User: The target is the RusA family crossover junction endodeoxyribonuclease from Cyanophyceae.

Target sequence: MTVRQEAEKYWLSEQKATTGFVMLQVTYFYDAIAIDVDNIVKPIQDAIIGLAYVDDDQITDVLVRKRNLSSNFRIENMTSTLAEGFSRGNEFLHIVVTDAPDQEVLI

Starting nanobody, numbered sequentially along the chain: QVQLVESGGGLVQAGGSLRLSCAASRRTAGIDDRAWFRQAPGKEREFVAKIDLASDTTTYGDSVKGRFTISRDKGKNTVYLQMDSLKPEDTAVYYCAARRIIMHGNILIEIHYWGQGTQVTVSS

In silico complex, binder last:
Amino acid sequence: MTVRQEAEKYWLSEQKATTGFVMLQVTYFYDAIAIDVDNIVKPIQDAIIGLAYVDDDQITDVLVRKRNLSSNFRIENMTSTLAEGFSRGNEFLHIVVTDAPDQEVLI
Amino acid sequence: QVQLVESGGGLVQAGGSLRLSCAASRRTAGIDDRAWFRQAPGKEREFVAKIDLASDTTTYGDSVKGRFTISRDKGKNTVYLQMDSLKPEDTAVYYCAARRIIMHGNILIEIHYWGQGTQVTVSS
Repeated sequence: MTVRQEAEKYWLSEQKATTGFVMLQVTYFYDAIAIDVDNIVKPIQDAIIGLAYVDDDQITDVLVRKRNLSSNFRIENMTSTLAEGFSRGNEFLHIVVTDAPDQEVLI
Repeated sequence: QVQLVESGGGLVQAGGSLRLSCAASRRTAGIDDRAWFRQAPGKEREFVAKIDLASDTTTYGDSVKGRFTISRDKGKNTVYLQMDSLKPEDTAVYYCAARRIIMHGNILIEIHYWGQGTQVTVSS
């Protein structure tokens, strides 16, 4: 799998993987016809074990969304990563692994 | 496992200065940038400053431009935030962050690492 291959290429060992709880955010920027969002989550979770986290039970929250590249939408935090994704002109996946929300609060 | 440890927080009078430090427990090879965020009670985490580790290019949030300076010491794996002209509105927990970016074809991955935070309190 391409994501797994990149993980192995940038292997600096489990030393860069976080051991605490994490949140996974996936945005699928599609061009014409998108697959269902629930079909993209599991392959991504499996592909990044050992890169971002050691065990998928570290994931407490998942946000998965799709956005049409032809739509108008506002990006409140345009990062160089997102700008690079948009500059290519094709569909892409933007995956963010970050610290989990406060586990004592449900919103 | 990248561990980030903030230090240098404390209580300071308005108009004063404070310098925060963020040490990384391991080499930052493979880390693309280091940043500072802050969070005041009841508010969302707010971007403060970022430094790109390859180019040393810096970026600042609008609320801190001209008052805060991010810098780094390559030899110590340490990033600093010099905070001048402090205001009560700067009171927050300040978090050090690191970001690892992987781009391959149509797959873009960001991995964010966070410190535990250091309290900064600016009194009137």

Model: All structures and binding changes discussed here are computational predictions, not experimental observations.

User: The binder's Leu108 rests against target Thr81 and Phe92, with backbone hydrogen bonds to Leu93 and Ile95. What does L108F do?

Model: It is predicted to be harmless, with no gain, so the starting sequence remains the working design. The ring keeps Phe92 and trades Thr81 for target Glu84, Gly85, Arg88 and His94. Touching more surface is apparently not enough.

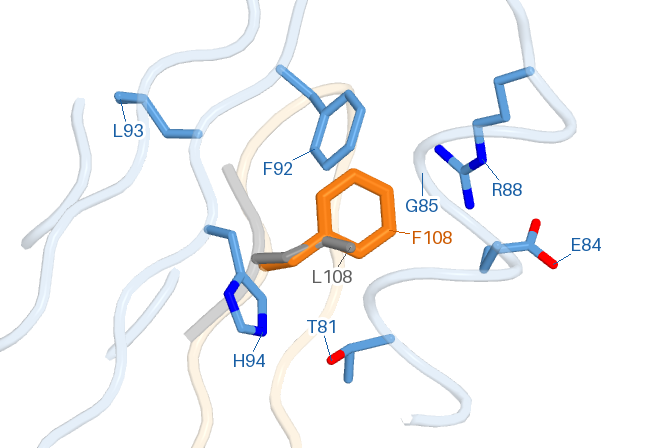
L108F, with the old side chain gray, the new one orange, and target residues including Glu84, Arg88 and Phe92 blue. These views use one predicted model apiece and draw its polar contacts as dashes; only those that persist from model to model count as bonds in the text.

User: What about E110Q? Glu110 touches target Thr81 and Val96, hydrogen-bonds to His94, and pairs its backbone with Ile95 and Val97.

Model: This substitution is predicted to be very harmful. Glutamine keeps those contacts, but the binder shifts and its His104 loses a hydrogen bond to target Glu6. Since the two side chains are similar in shape, the negative charge probably matters.

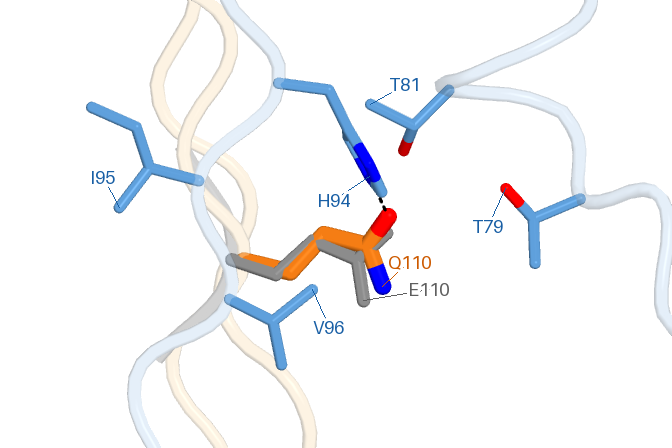
E110Q beside target Thr81, His94 and Val96.

User: Binder Tyr113 lies against target Lys16 and hydrogen-bonds to its backbone. How does Y113L fare?

Model: The prediction is that it is harmful. Leucine makes no lasting target contact, and the binder moves. Tyrosine's reach and hydroxyl likely help tether this target loop.

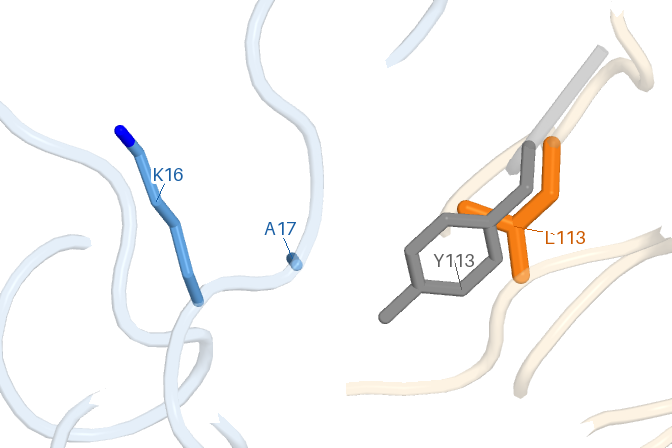
Y113L near target Lys16 and Ala17.

User: And E110Y, replacing the glutamate that bonds to target His94?

Model: It is predicted to be severely harmful. No reliable binding arrangement emerges, so there are no new contacts to interpret. Lost charge and added bulk could both contribute.

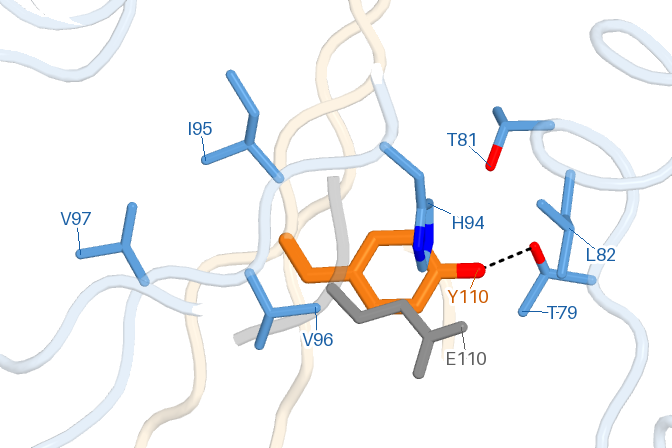
E110Y among target Thr79, Thr81, His94 and Val96.

User: Binder His112 sits on target Val96 and Thr98, its backbone paired with Val97. What happens with H112T?

Model: Threonine is predicted to be harmful here. The backbone pairing survives, but both side-chain contacts disappear. A short, branched residue probably cannot cover this strand as a ring does.

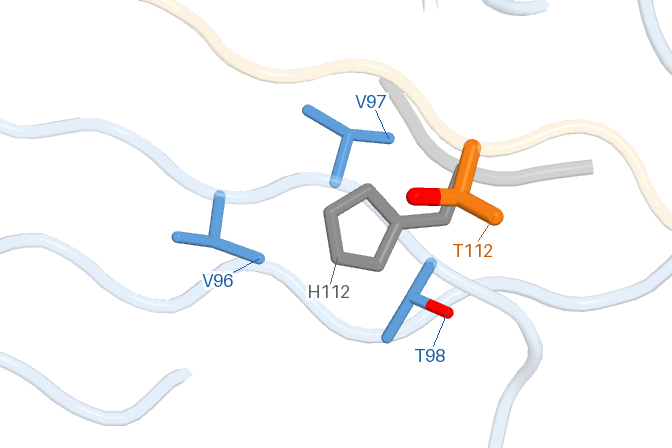
H112T opposite target Val96, Val97 and Thr98.

User: R99L+E110K changes Arg99, which only grazes target Thr79, Ser80 and Thr81, along with the glutamate facing target His94. What is the result?

Model: Together they are predicted to be very harmful, leaving the binder's placement uncertain. Charge reversal at 110 is a plausible cause, although this variant cannot separate the substitutions.

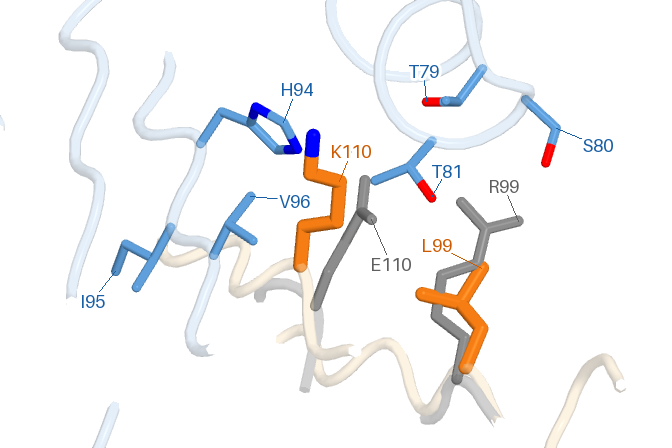
R99L+E110K laid onto the earlier design's pose, near target Thr79, Ser80 and His94.

User: How about D32N+M103R? Binder Asp32 has no stable target contact, while Met103 touches target Thr81 and Glu84.

Model: The pair is predicted to be harmless, but brings no advantage and is not kept. Asn32 stays out of contact, and Arg103 forms a salt bridge with target Glu84. Hydrogen bonds to target Lys16 and Thr19 vanish elsewhere, perhaps offsetting it.

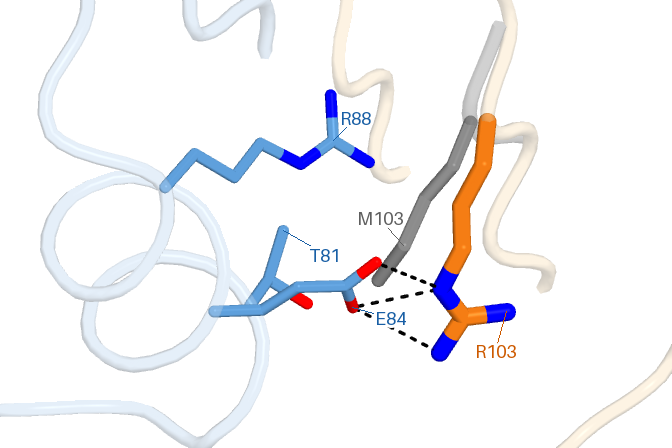
M103R beside target Thr81, Glu84 and Arg88.

User: What does E110F do to the position lying against target Thr81, His94 and Val96?

Model: A strongly harmful effect is predicted, with no dependable model of the complex. Phenylalanine offers neither a charge nor a side-chain hydrogen bond, which may explain the loss.

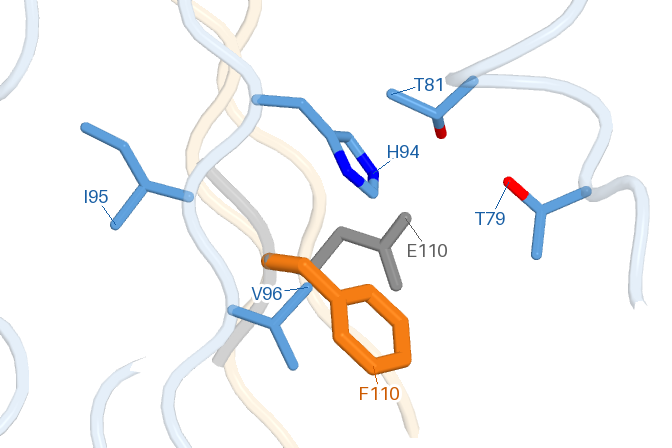
E110F with target Thr81, His94 and Val96.

User: And E110L+Y113P, replacing the binder's partners for target His94 and Lys16?

Model: This variant is predicted to be very harmful, and the binder finds no convincing position. Leucine removes the carboxylate and proline may distort the backbone, but their shares are unknown.

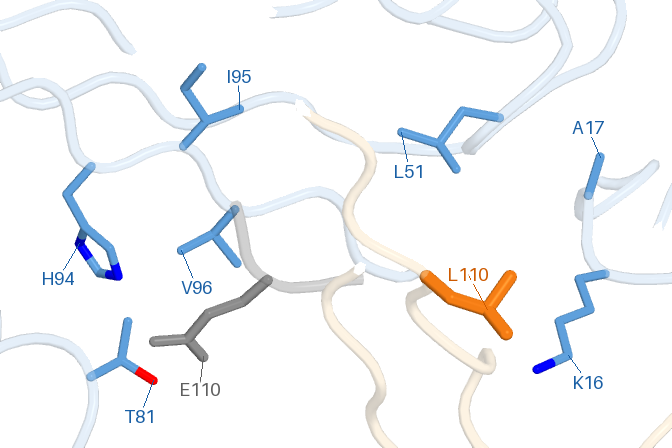
E110L, with the variant laid onto the earlier design's pose, shown with target Lys16, Thr81 and His94.

User: What if Met103, against target Thr81 and Glu84, undergoes M103K?

Model: That is predicted to be harmless, and the working design stays as it is. Lysine gains a salt bridge to Glu84 but leaves Thr81. The ion pair may only repay the lost packing and the cost of shedding water.

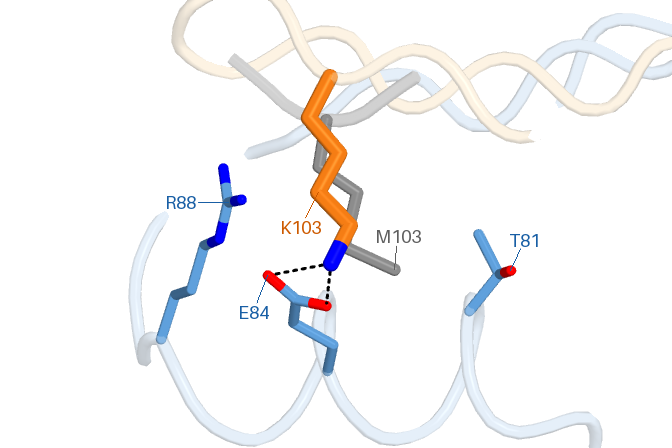
M103K near target Thr81, Glu84 and Arg88.

User: Binder Ile107 touches target Val3. What comes of I107W?

Model: It is predicted to be helpful, and this variant becomes the working design. Tryptophan keeps Val3 and also reaches target Ile44 and Ala47 on a helix, and Leu93 and Ile95 on a strand. Its large ring probably fills a hydrophobic recess that isoleucine cannot span. Elsewhere, binder Arg27 gains a salt bridge to target Glu14.

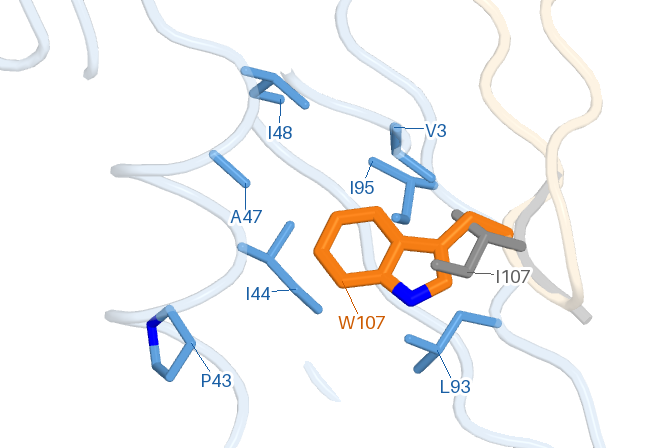
I107W among target Val3, Ile44, Ala47, Leu93 and Ile95.

User: What about L108F+H112Y? Leu108 now touches target Thr81, Glu84 and Phe92, and binder His112 still covers target Val96 and Thr98.

Model: The combination is predicted to be helpful, so both substitutions join the working design. Phe108 leaves target Thr81 and adds Gly85 and Arg88, while binder Tyr112 keeps histidine's contacts. Hydrogen bonds also appear from binder Arg99 to target Ser80 and from binder Glu110 to target Thr79. The earlier neutral result for L108F hints at a role for tyrosine, but that design lacks Trp107, so neither substitution can take sole credit.

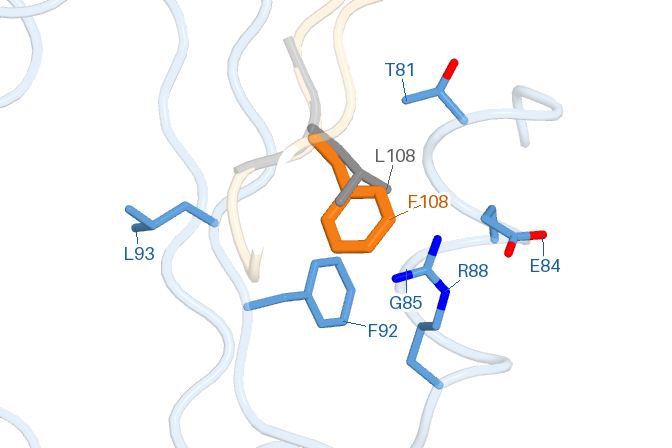
L108F beside target Glu84, Gly85, Arg88 and Phe92.

User: The backbone of binder Ala29 hydrogen-bonds to target Lys16. What does A29D do?

Model: It is predicted to be harmless, and is not carried forward. Aspartate keeps the bond and adds a salt bridge to Lys16, possibly worth little because water competes for both charges.

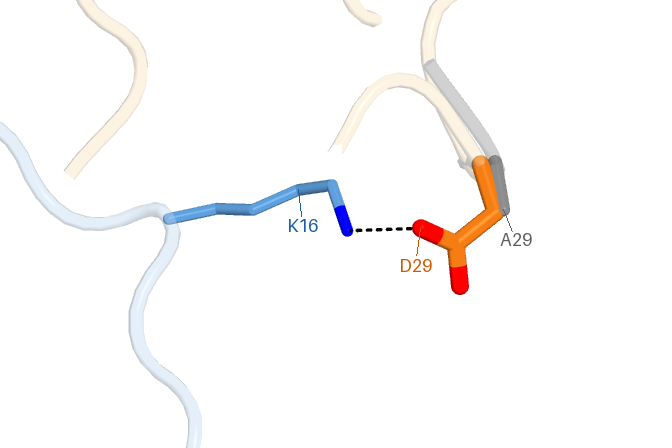
A29D next to target Lys16.

User: And F108W+I109F? Phe108 meets target Glu84, Gly85, Arg88 and Phe92, while binder Ile109 rests on target Ile95.

Model: These are predicted to be highly harmful together, with no trustworthy placement of the binder. Enlarging both neighbors may crowd the paired strands, though either alone could be responsible.

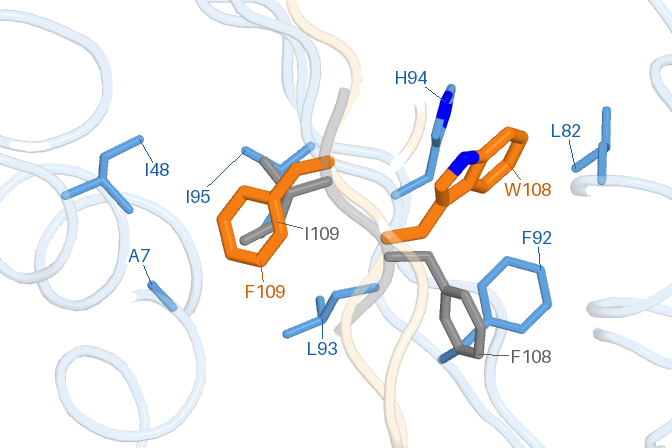
F108W+I109F near target Phe92, Leu93, His94 and Ile95.

User: Binder Met103 still touches target Thr81 and Glu84. How does M103R fare alone?

Model: Harmless is again the prediction, and methionine stays. Arginine exchanges the Thr81 contact for a salt bridge to Glu84, apparently an even trade, as with lysine.

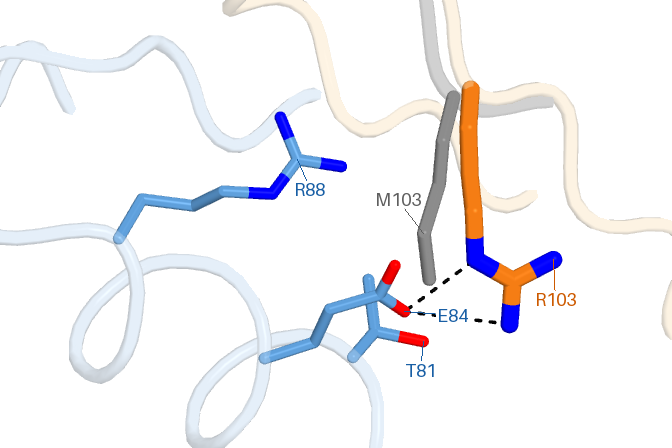
M103R with target Thr81, Glu84 and Arg88.

User: What about Y112K, where tyrosine lies over target Val96 and Thr98?

Model: Lysine is predicted to be very harmful. It touches the same residues and keeps the backbone bond to target Val97, so the contacts do not explain the drop. A flexible, charged chain may be a poor substitute for a flat ring.

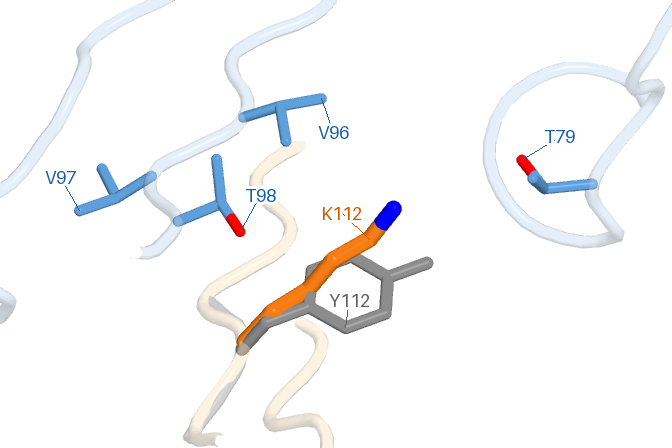
Y112K opposite target Val96, Val97 and Thr98.

User: And Y112W, replacing that same tyrosine on target Val96 and Thr98?

Model: This one is predicted to be harmless, leaving tyrosine in the working design. Tryptophan loses Val96 but retains Thr98 and the backbone pairing. Aromatic character seems to matter more here than the exact contacts.

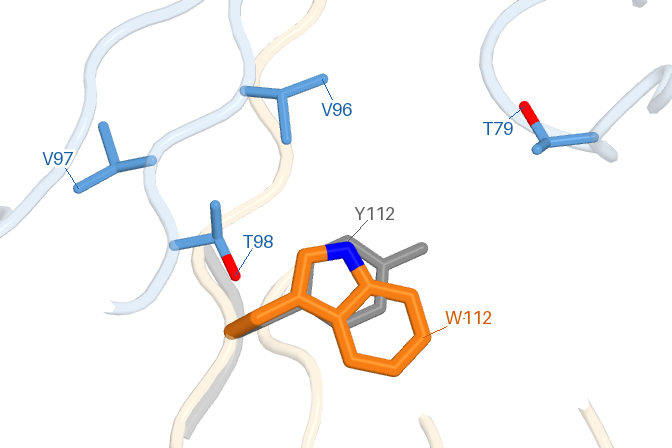
Y112W beside target Val96, Val97 and Thr98.

User: Binder Arg99 currently hydrogen-bonds to target Ser80. What happens with R99V?

Model: The substitution is predicted to be helpful and enters the working design. Valine has no persistent target contact, and binder Gln1 loses a hydrogen bond to target Thr19, so the contacts offer no explanation. Valine's preference for extended backbones might help organize the base of the CDR3 loop.

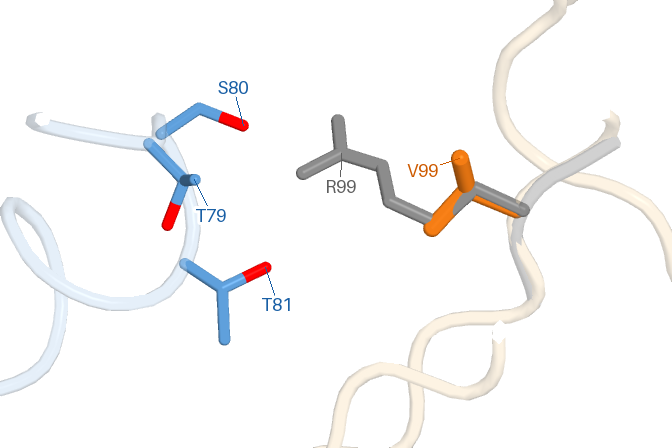
R99V near target Thr79, Ser80 and Thr81.

User: Binder Asn106 touches target Phe92 and pairs its backbone with Leu93. What does N106F do?

Model: It is predicted to be harmless, with no benefit to carry forward. Phenylalanine keeps both interactions and adds packing against Leu93. This position may contribute mainly through its backbone.

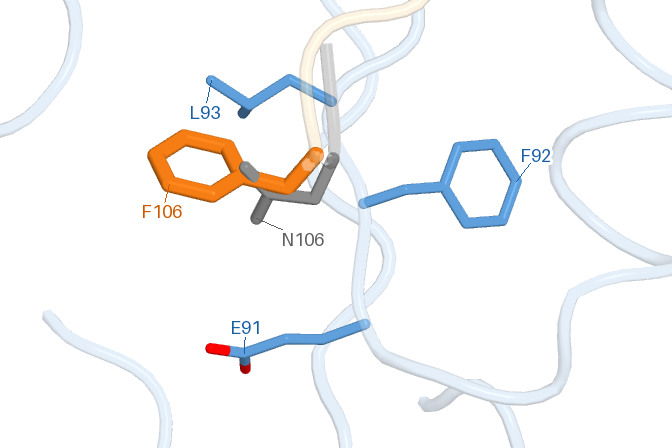
N106F beside target Glu91, Phe92 and Leu93.

User: Which design comes out best overall?

Model: The one carrying R99V+I107W+L108F+H112Y, which is predicted to bind far better than the starting nanobody and has a confidently modelled interface.

Its sequence: QVQLVESGGGLVQAGGSLRLSCAASRRTAGIDDRAWFRQAPGKEREFVAKIDLASDTTTYGDSVKGRFTISRDKGKNTVYLQMDSLKPEDTAVYYCAAVRIIMHGNWFIEIYYWGQGTQVTVSS

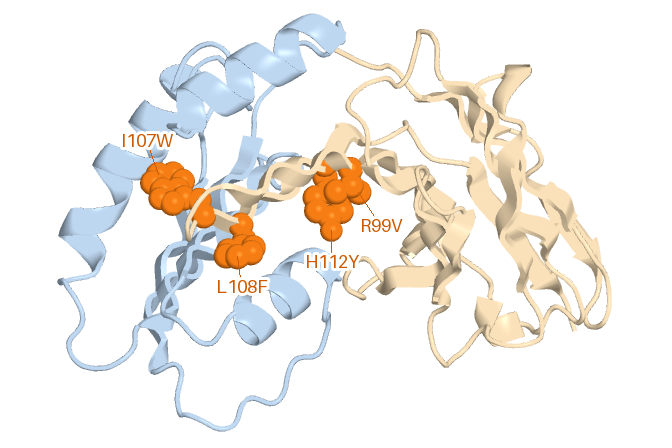
The whole final complex, with the target pale blue, the binder pale orange, and side chains that differ from the start as orange spheres.

User: What does this target want from a binder?

Model: The predictions favor a CDR3 that runs alongside the target's strand, with binder positions 106, 108, 110 and 112 making backbone hydrogen bonds to target Leu93, Ile95 and Val97.

On that frame, they favor tryptophan at 107 for the hydrophobic patch between helix and strand, glutamate at 110 beside target Thr79 and His94, and an aromatic ring at 112 over target Thr98. Position 108 accepts leucine or phenylalanine, with the best design pairing Phe108 and Tyr112. Valine is preferred to arginine at 99, and tyrosine to leucine at 113, although neither holds a steady target contact in the final model.

They argue against replacing binder Glu110, even with glutamine, against threonine or lysine at 112, and against combining Trp108 with Phe109. Extra salt bridges from binder positions 29 and 103, or a ring at 106, are tolerated but add no predicted binding strength.